# Fitting a helical minibinder to low molecular weight phosphotyrosine protein phosphatase

Aromatic rings surrounded by charges pose an awkward problem for a binder. The rings offer broad surfaces to pack against, but covering them brings the binder close to polar groups that need either water or a suitable partner. This site on low molecular weight phosphotyrosine protein phosphatase is such a surface, with loops that present a tryptophan, neighboring tyrosines and a leucine among aspartates and arginines.

Every structure and outcome described here came from computation, and none was measured in an experiment.

Target sequence: MAEQVTKSVLFVCLGNICRSPIAEAVFRKLVTDQNVSDNWVIDSSAVSDWNVGRSPDPRAVSCLRHHGINTAHKARQITKEDFATFDYILCMDESNLRDLNRKGNQVKNCRAKIELLGSYDPQKQLIIEDPYYGNDSDFEAVYQQCVRCCRAFLEKVR

Starting minibinder, 92 residues: GKSPKEIMENMYFLRIFKGMKTYFRKLLNRFEAAKKAGDRKTLREVLRNLRDLKKFAKENLAKIKDKNVAAKYELMISDLQEYMDQIKEILQ

Structure prediction before any mutation:
Amino acid sequence: MAEQVTKSVLFVCLGNICRSPIAEAVFRKLVTDQNVSDNWVIDSSAVSDWNVGRSPDPRAVSCLRHHGINTAHKARQITKEDFATFDYILCMDESNLRDLNRKGNQVKNCRAKIELLGSYDPQKQLIIEDPYYGNDSDFEAVYQQCVRCCRAFLEKVR
Amino acid sequence: GKSPKEIMENMYFLRIFKGMKTYFRKLLNRFEAAKKAGDRKTLREVLRNLRDLKKFAKENLAKIKDKNVAAKYELMISDLQEYMDQIKEILQ
């Protein structure tokens, strides 16, 4: 019987209502479908406090539902403790990365690897663009990027 | 296909929209900081600035013909109102 080590991933975007809830839900489904969900702690959060307490954007929920995925996430802001407790903090764009690196540098015991989720994309689409002011096709593009990236991430870090 | 004139008009309003997004983000950051500090003077300033931004967005929206570009402005105006209401509630 192989020894199981619990891993943890926090998906982060600016507002935690569009991109990071999609990434979280996609990754949770992926690990559940592979019967490894017991090995993972999975969450998402925001750089900003703008949407704290809100459910994901209805367009994100609709997009996920079309792909057979549900979410019950409530937006929250990233905390100093998150940097000390999560193995991976995976964010969506360069602005997220810059803000997270700055916040993480202020934490004495930052253990998290702070990376762009898009750096795992086999198609080399590094940036997962904010769909908030876009349309349903922008949300679908985010979903498809998240599927590719989360698959590659899971395969790499098992 | 859109004509060259339509494309240039859309680019113009999208460029303005990008500037408004940057400014709105700065105002929301000031709101977050002022809220945490209990800084009522800054909250009143942010409220005024949001009101001015909303007025500017509405003035530009009135000139926009493309439905997709207009929808971006409409969403921002709705967001601006929501944050204005939140600040008004705090200052009440």

The binder faced the site with helices 1 and 3. Each trial made a substitution in the best design so far, and the variant was compared with that design.

Trial 1. Y83R replaced the binder's Tyr83, on helix 3, which only grazed the target's Trp50 and Asn51. Set against the starting design, the variant was predicted to bind far more weakly. It could not be placed on the target with confidence, so there were no reliable contacts to explain the drop. Tyr83 stayed.

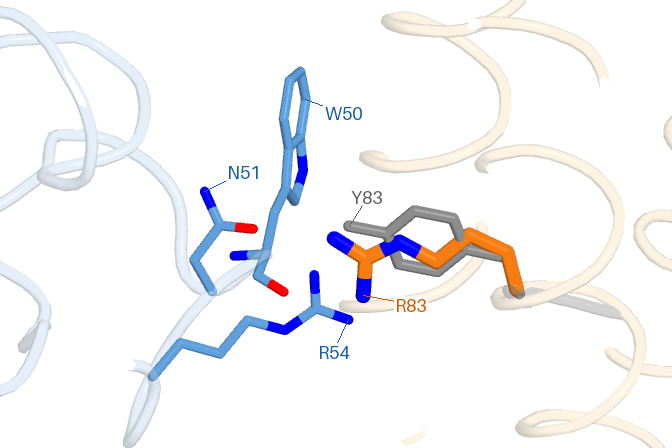
Y83R laid onto the starting design's pose near target Trp50, Asn51 and Arg54, with the old side chain in gray, the new one in orange and target residues in blue. In every panel, a dashed line is a polar contact in that particular model; the description keeps to bonds found in a majority of the models.

Trial 2. K72Q changed Lys72 on the binder's helix 3, which donated a hydrogen bond to the backbone of target Tyr133. With this substitution, predicted affinity fell below that of the starting design. The variant's binding geometry was uncertain. One possibility is that glutamine, with less hydrocarbon than lysine, could neither reach the backbone well nor compensate by packing.

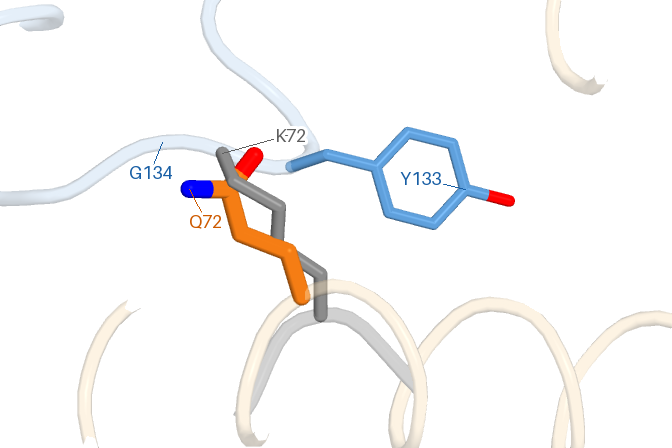
K72Q beside target Tyr133 and Gly134.

Trial 3. K35N put a short, neutral amide in place of the binder's Lys35, which formed a salt bridge from helix 1 to target Asp49. The variant's computed affinity for the target decreased. No dependable model of the complex emerged, although losing a positive charge may have been costly where the binder's Glu32 also sat close to Asp49.

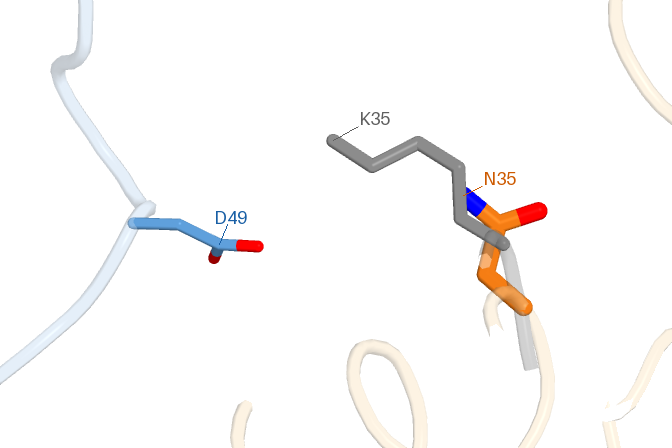
K35N beside target Asp49.

Trial 4. K35Q exchanged the same lysine, the partner of target Asp49, for a longer amide. When it was applied, binding was expected to weaken. The arrangement of the complex was again unresolved. Both amides fell short, which suggested that charge mattered more than reach in this setting, and the starting design remained the best so far.

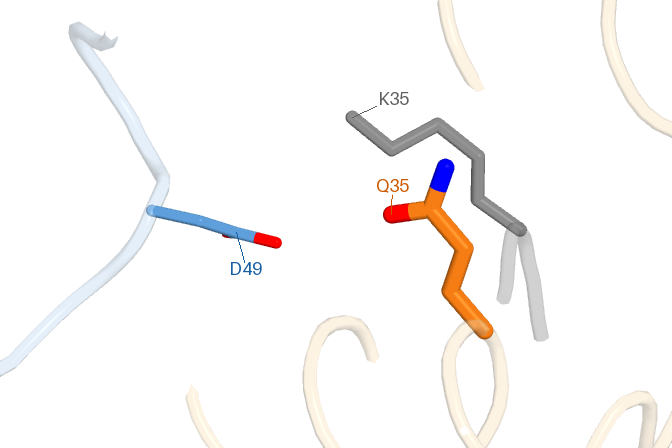
K35Q beside target Asp49.

Trial 5. L28V shortened Leu28 on the binder's helix 1, which rested against target Trp50. The prediction put this variant behind the starting design. Its placement was too uncertain to reveal contacts, but valine reaches less far than leucine and is less comfortable in a helix, and either property could have loosened the fit against the indole ring.

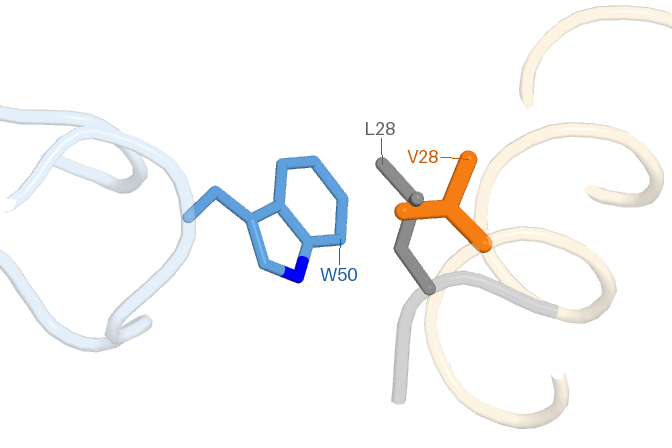
L28V next to target Trp50.

Trial 6. E32S replaced Glu32 on the binder's helix 1, which hydrogen bonded to target Gln77 and lay against the similarly charged Asp49. Compared with the starting design, the variant's modelled binding was far superior, and E32S was carried forward. Ser32 formed a hydrogen bond to Asp49. Elsewhere, the binder's Arg25 gained packing against target Leu14, while its Lys35 lost the salt bridge to Asp49. Replacing a repelling carboxylate with a small hydrogen bond donor probably outweighed the interactions given up.

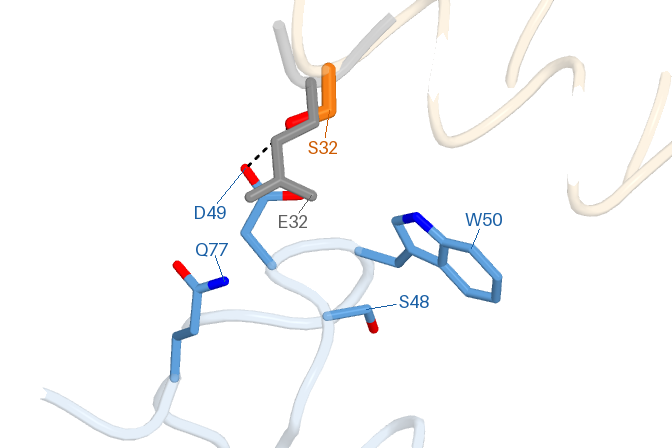
E32S among target Ser48, Asp49, Trp50 and Gln77.

Trial 7. S32Y put an aromatic ring at the binder's Ser32, the hydrogen bond partner of target Asp49. With tyrosine there, predicted affinity decreased relative to the best design so far. Tyr32 packed against target Asp49 and Trp50 without keeping the hydrogen bond, although the binder's Asp79 gained one to target Tyr133. A compact hydroxyl group seemed to suit Asp49 better than a bulky ring, and serine stayed.

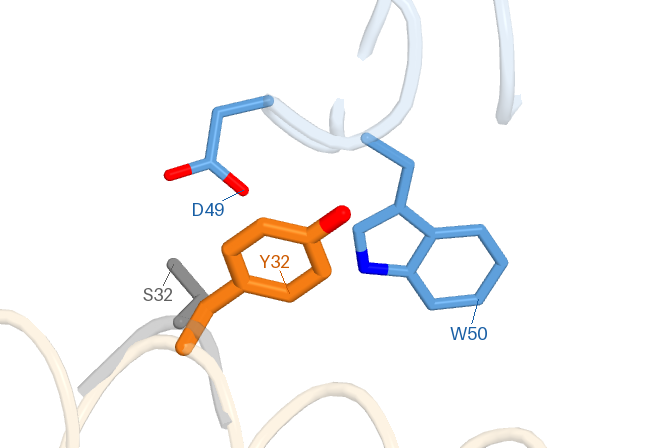
S32Y near target Asp49 and Trp50.

Trial 8. R25Y changed Arg25 on the binder's helix 1, which in the E32S design lay against target Leu14 and Trp50 and formed a salt bridge with Asp130. The variant's computed affinity increased, and R25Y was kept. Tyr25 gave up the salt bridge but still contacted Leu14 and Trp50, and the binder's Asp79 added a hydrogen bond to target Tyr133. A rigid ring probably covered this hydrophobic patch more effectively than a flexible arginine did.

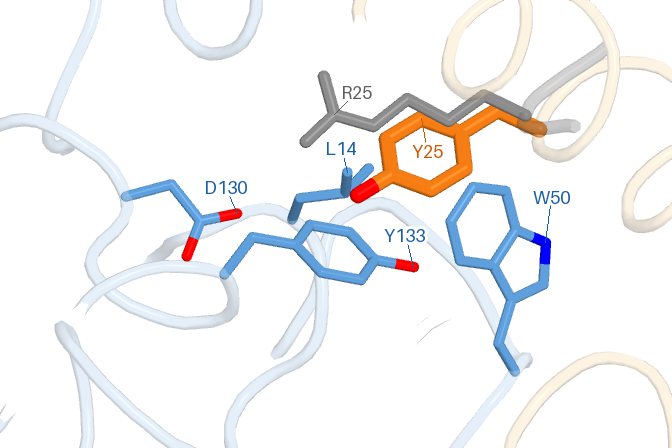
R25Y among target Leu14, Trp50, Asp130 and Tyr133.

Trial 9. K72M gave the binder a nonpolar side chain in place of Lys72, which was still hydrogen bonded to the backbone of target Tyr133. When it was applied, binding was expected to remain about the same. Met72 packed against Tyr133 instead, and the hydrogen bond from the binder's Asp79 to that tyrosine disappeared. Hydrophobic contact may have roughly repaid the polar losses. The best design so far remained E32S+R25Y.

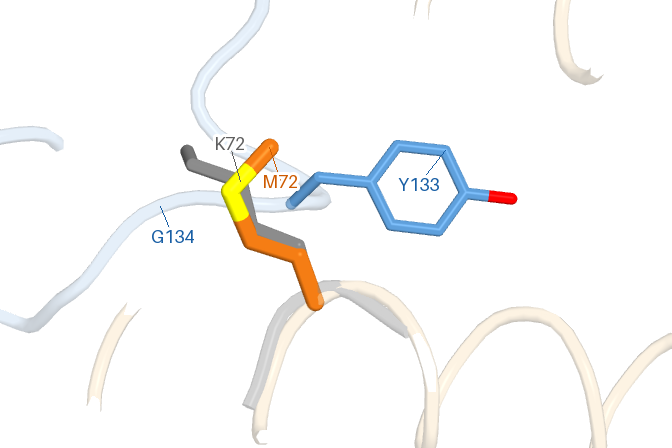
K72M beside target Tyr133 and Gly134.

Trial 10. Y25M swapped the binder's Tyr25, which spanned target Leu14 and Trp50, for a flexible thioether. The variant was predicted to come out far behind the best design so far. Met25 retained contact with Trp50 but lost Leu14. Hydrophobicity alone was apparently insufficient at a position where the side chain had to cover a broad patch.

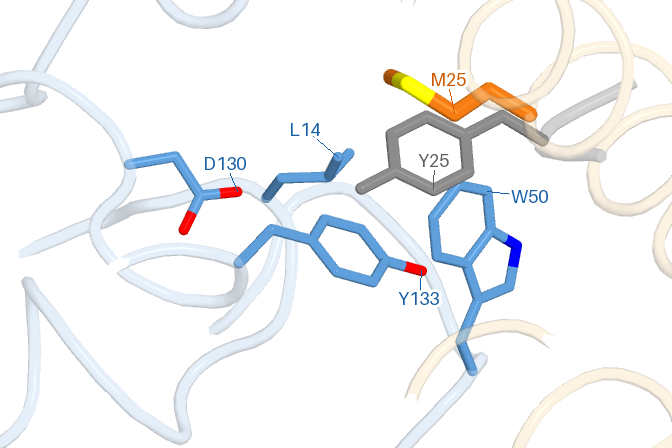
Y25M among target Leu14, Trp50, Asp130 and Tyr133.

Trial 11. D79I replaced Asp79 on the binder's helix 3, which hydrogen bonded to target Tyr132 and Tyr133 and also packed against Tyr132. Set against the best design so far, the variant's modelled binding was far inferior. Ile79 touched both tyrosines but could not hydrogen bond to them. The binder's Lys72 also lost its bond to the Tyr133 backbone, and its Leu75 lost contact with Tyr132. These wider changes suggested that the carboxylate helped to align helix 3 with the tyrosine loop.

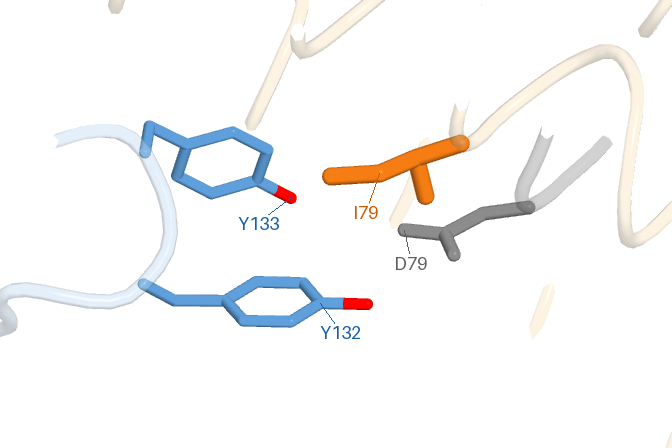
D79I next to target Tyr132 and Tyr133.

Trial 12. L28H introduced an imidazole ring at the binder's Leu28, which lay against target Trp50. With histidine on the binder, predicted affinity dropped sharply relative to the best design so far. His28 still packed against Trp50, so the contacts alone did not explain the result. Partly burying a polar ring may have been costly, and together with the valine variant this pointed to a need for both leucine's shape and its nonpolar character.

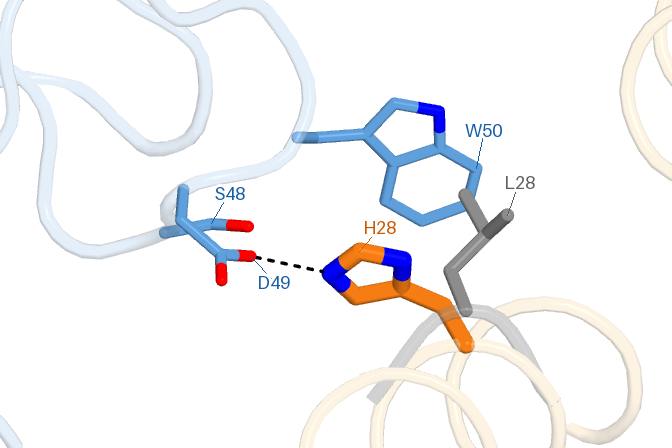
L28H near target Ser48, Asp49 and Trp50.

Trial 13. N29L changed Asn29 on the binder's helix 1, which had only a glancing contact with target Trp50. The variant's computed affinity for the target decreased. Leu29 did pack against Trp50, so the added contact gave no obvious reason for the decline. A small polar side chain may have been better suited to this side of the indole, and Asn29 was retained.

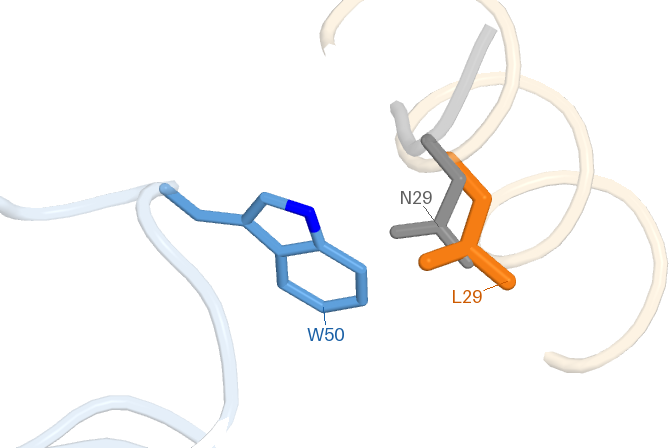
N29L next to target Trp50.

Trial 14. T22I made the binder's helix 1 more hydrophobic at Thr22, a residue with no consistent contact with the target. When it was applied, binding was expected to persist largely unchanged. Ile22 found no lasting partner either, which probably explained the indifference. The substitution was not carried forward.

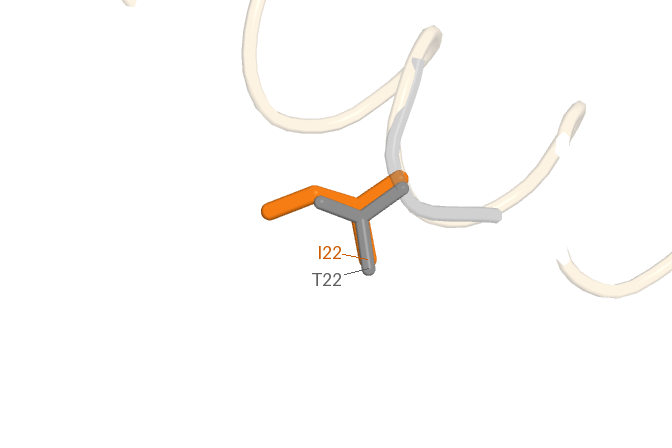
T22I on the binder, with no target residue close enough to be drawn.

Trial 15. A37S added a hydroxyl group to Ala37, another residue on the binder's helix 1 that did not regularly meet the target. The prediction placed the variant about level with the best design so far. Ser37 also stayed out of the interface, where its hydroxyl presumably had little to contribute, and alanine was kept.

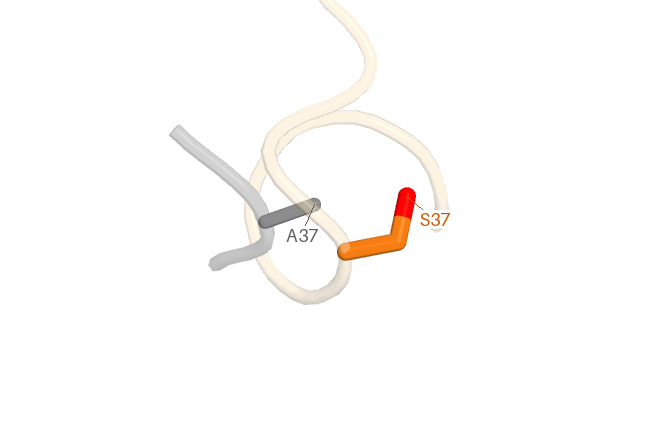
A37S on the binder, with no target residue near enough to appear.

Trial 16. F24I replaced Phe24 on the binder's helix 1, which brushed against target Tyr133. Compared with the best design so far, the variant was predicted to bind less well. Ile24 had no persistent contact with the target. The lost interaction was light, so the phenyl ring may also have supported neighboring binder side chains, although the contacts did not establish this.

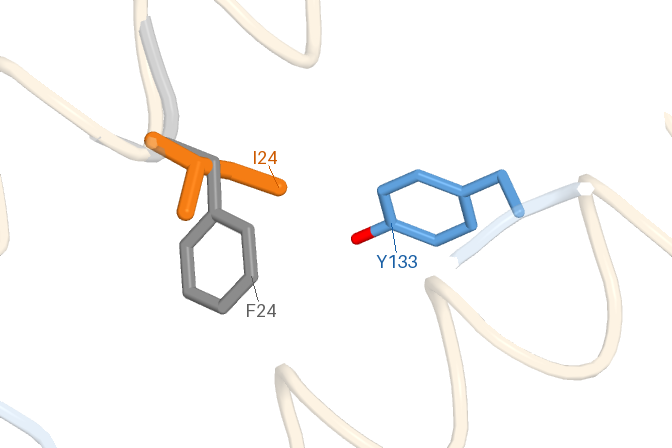
F24I near target Tyr133.

Trial 17. Y25T put a small, branched residue in place of the binder's Tyr25, whose ring lay across target Leu14 and Trp50. With threonine there, computed affinity fell far below that of the best design so far. Like methionine, Thr25 contacted Trp50 and missed Leu14. The same loss with such different side chains supported the idea that this position needed to reach both residues.

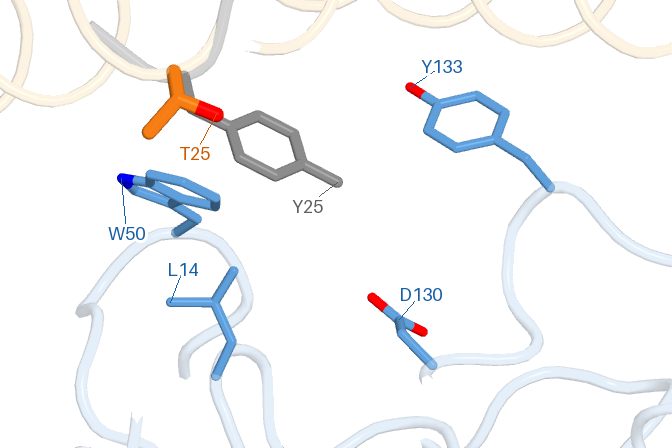
Y25T among target Leu14, Trp50, Asp130 and Tyr133.

Trial 18. Y83R was made in the E32S+R25Y design, where the binder's Tyr83 lightly touched target Trp50, Asn51 and Arg54. The variant's predicted affinity increased, and the substitution was kept. Arg83 packed against Trp50 and hydrogen bonded to its backbone and to Asn51, which apparently outweighed the nearby positive charge of Arg54. The same substitution had fared far worse than the starting design in trial 1. The changes on helix 1 may have settled the binder enough for arginine to find these partners, but no variant separated the role of E32S from that of R25Y in the reversal.

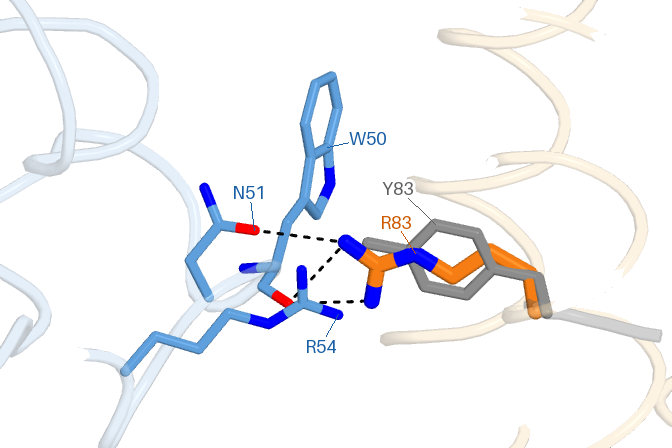
Y83R near target Trp50, Asn51 and Arg54.

The best design overall was E32S+R25Y+Y83R. Its interface was modelled with confidence, and it was predicted to bind far better than the starting design.

Final sequence: GKSPKEIMENMYFLRIFKGMKTYFYKLLNRFSAAKKAGDRKTLREVLRNLRDLKKFAKENLAKIKDKNVAAKYELMISDLQERMDQIKEILQ

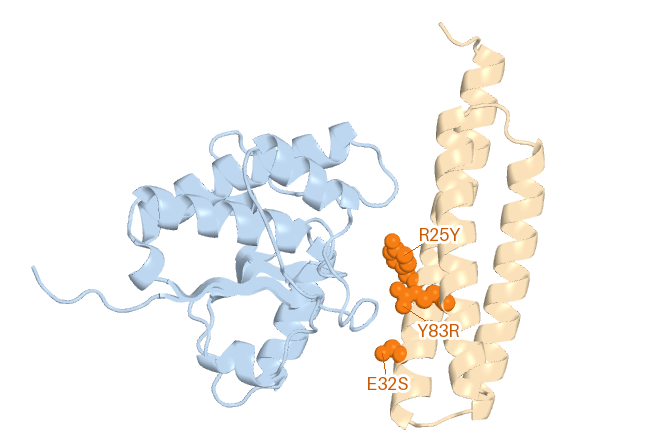
The whole final complex, with the target in pale blue, the binder in pale orange and the side chains changed by E32S+R25Y+Y83R as orange spheres.

Taken together, the predictions favored a helix 1 that covered target Leu14 and Trp50 while accommodating Asp49. On the binder, that meant a broad aromatic side chain at position 25, leucine at 28 and a small, neutral hydrogen bond donor at 32. Phe24 was preferred to isoleucine, and Asn29, which hydrogen bonded to target Trp50 in the final model, was preferred to leucine. The binder's Lys35 outperformed the amides while Glu32 was present, but was not varied after its salt bridge disappeared.

On helix 3, the predictions favored well-placed polar groups. The binder's Asp79 engaged target Tyr132 and Tyr133, and its Arg83 engaged Trp50 and Asn51 once the helix 1 substitutions were present. Binder position 72 accepted either lysine or methionine, whereas glutamine was disfavored in the starting design. The binder's Phe17, Lys21, Leu75 and Met76 also packed around target Tyr133, and its Glu82 paired with target Arg54, although no trial tested their importance.

The predictions argued against an acid or a bulky ring at binder position 32, side chains at 25 that missed target Leu14, shorter or polar replacements at 28, and a hydrophobic residue at 79. They favored close packing against the target's aromatic rings, provided that the polar groups around those rings still had partners.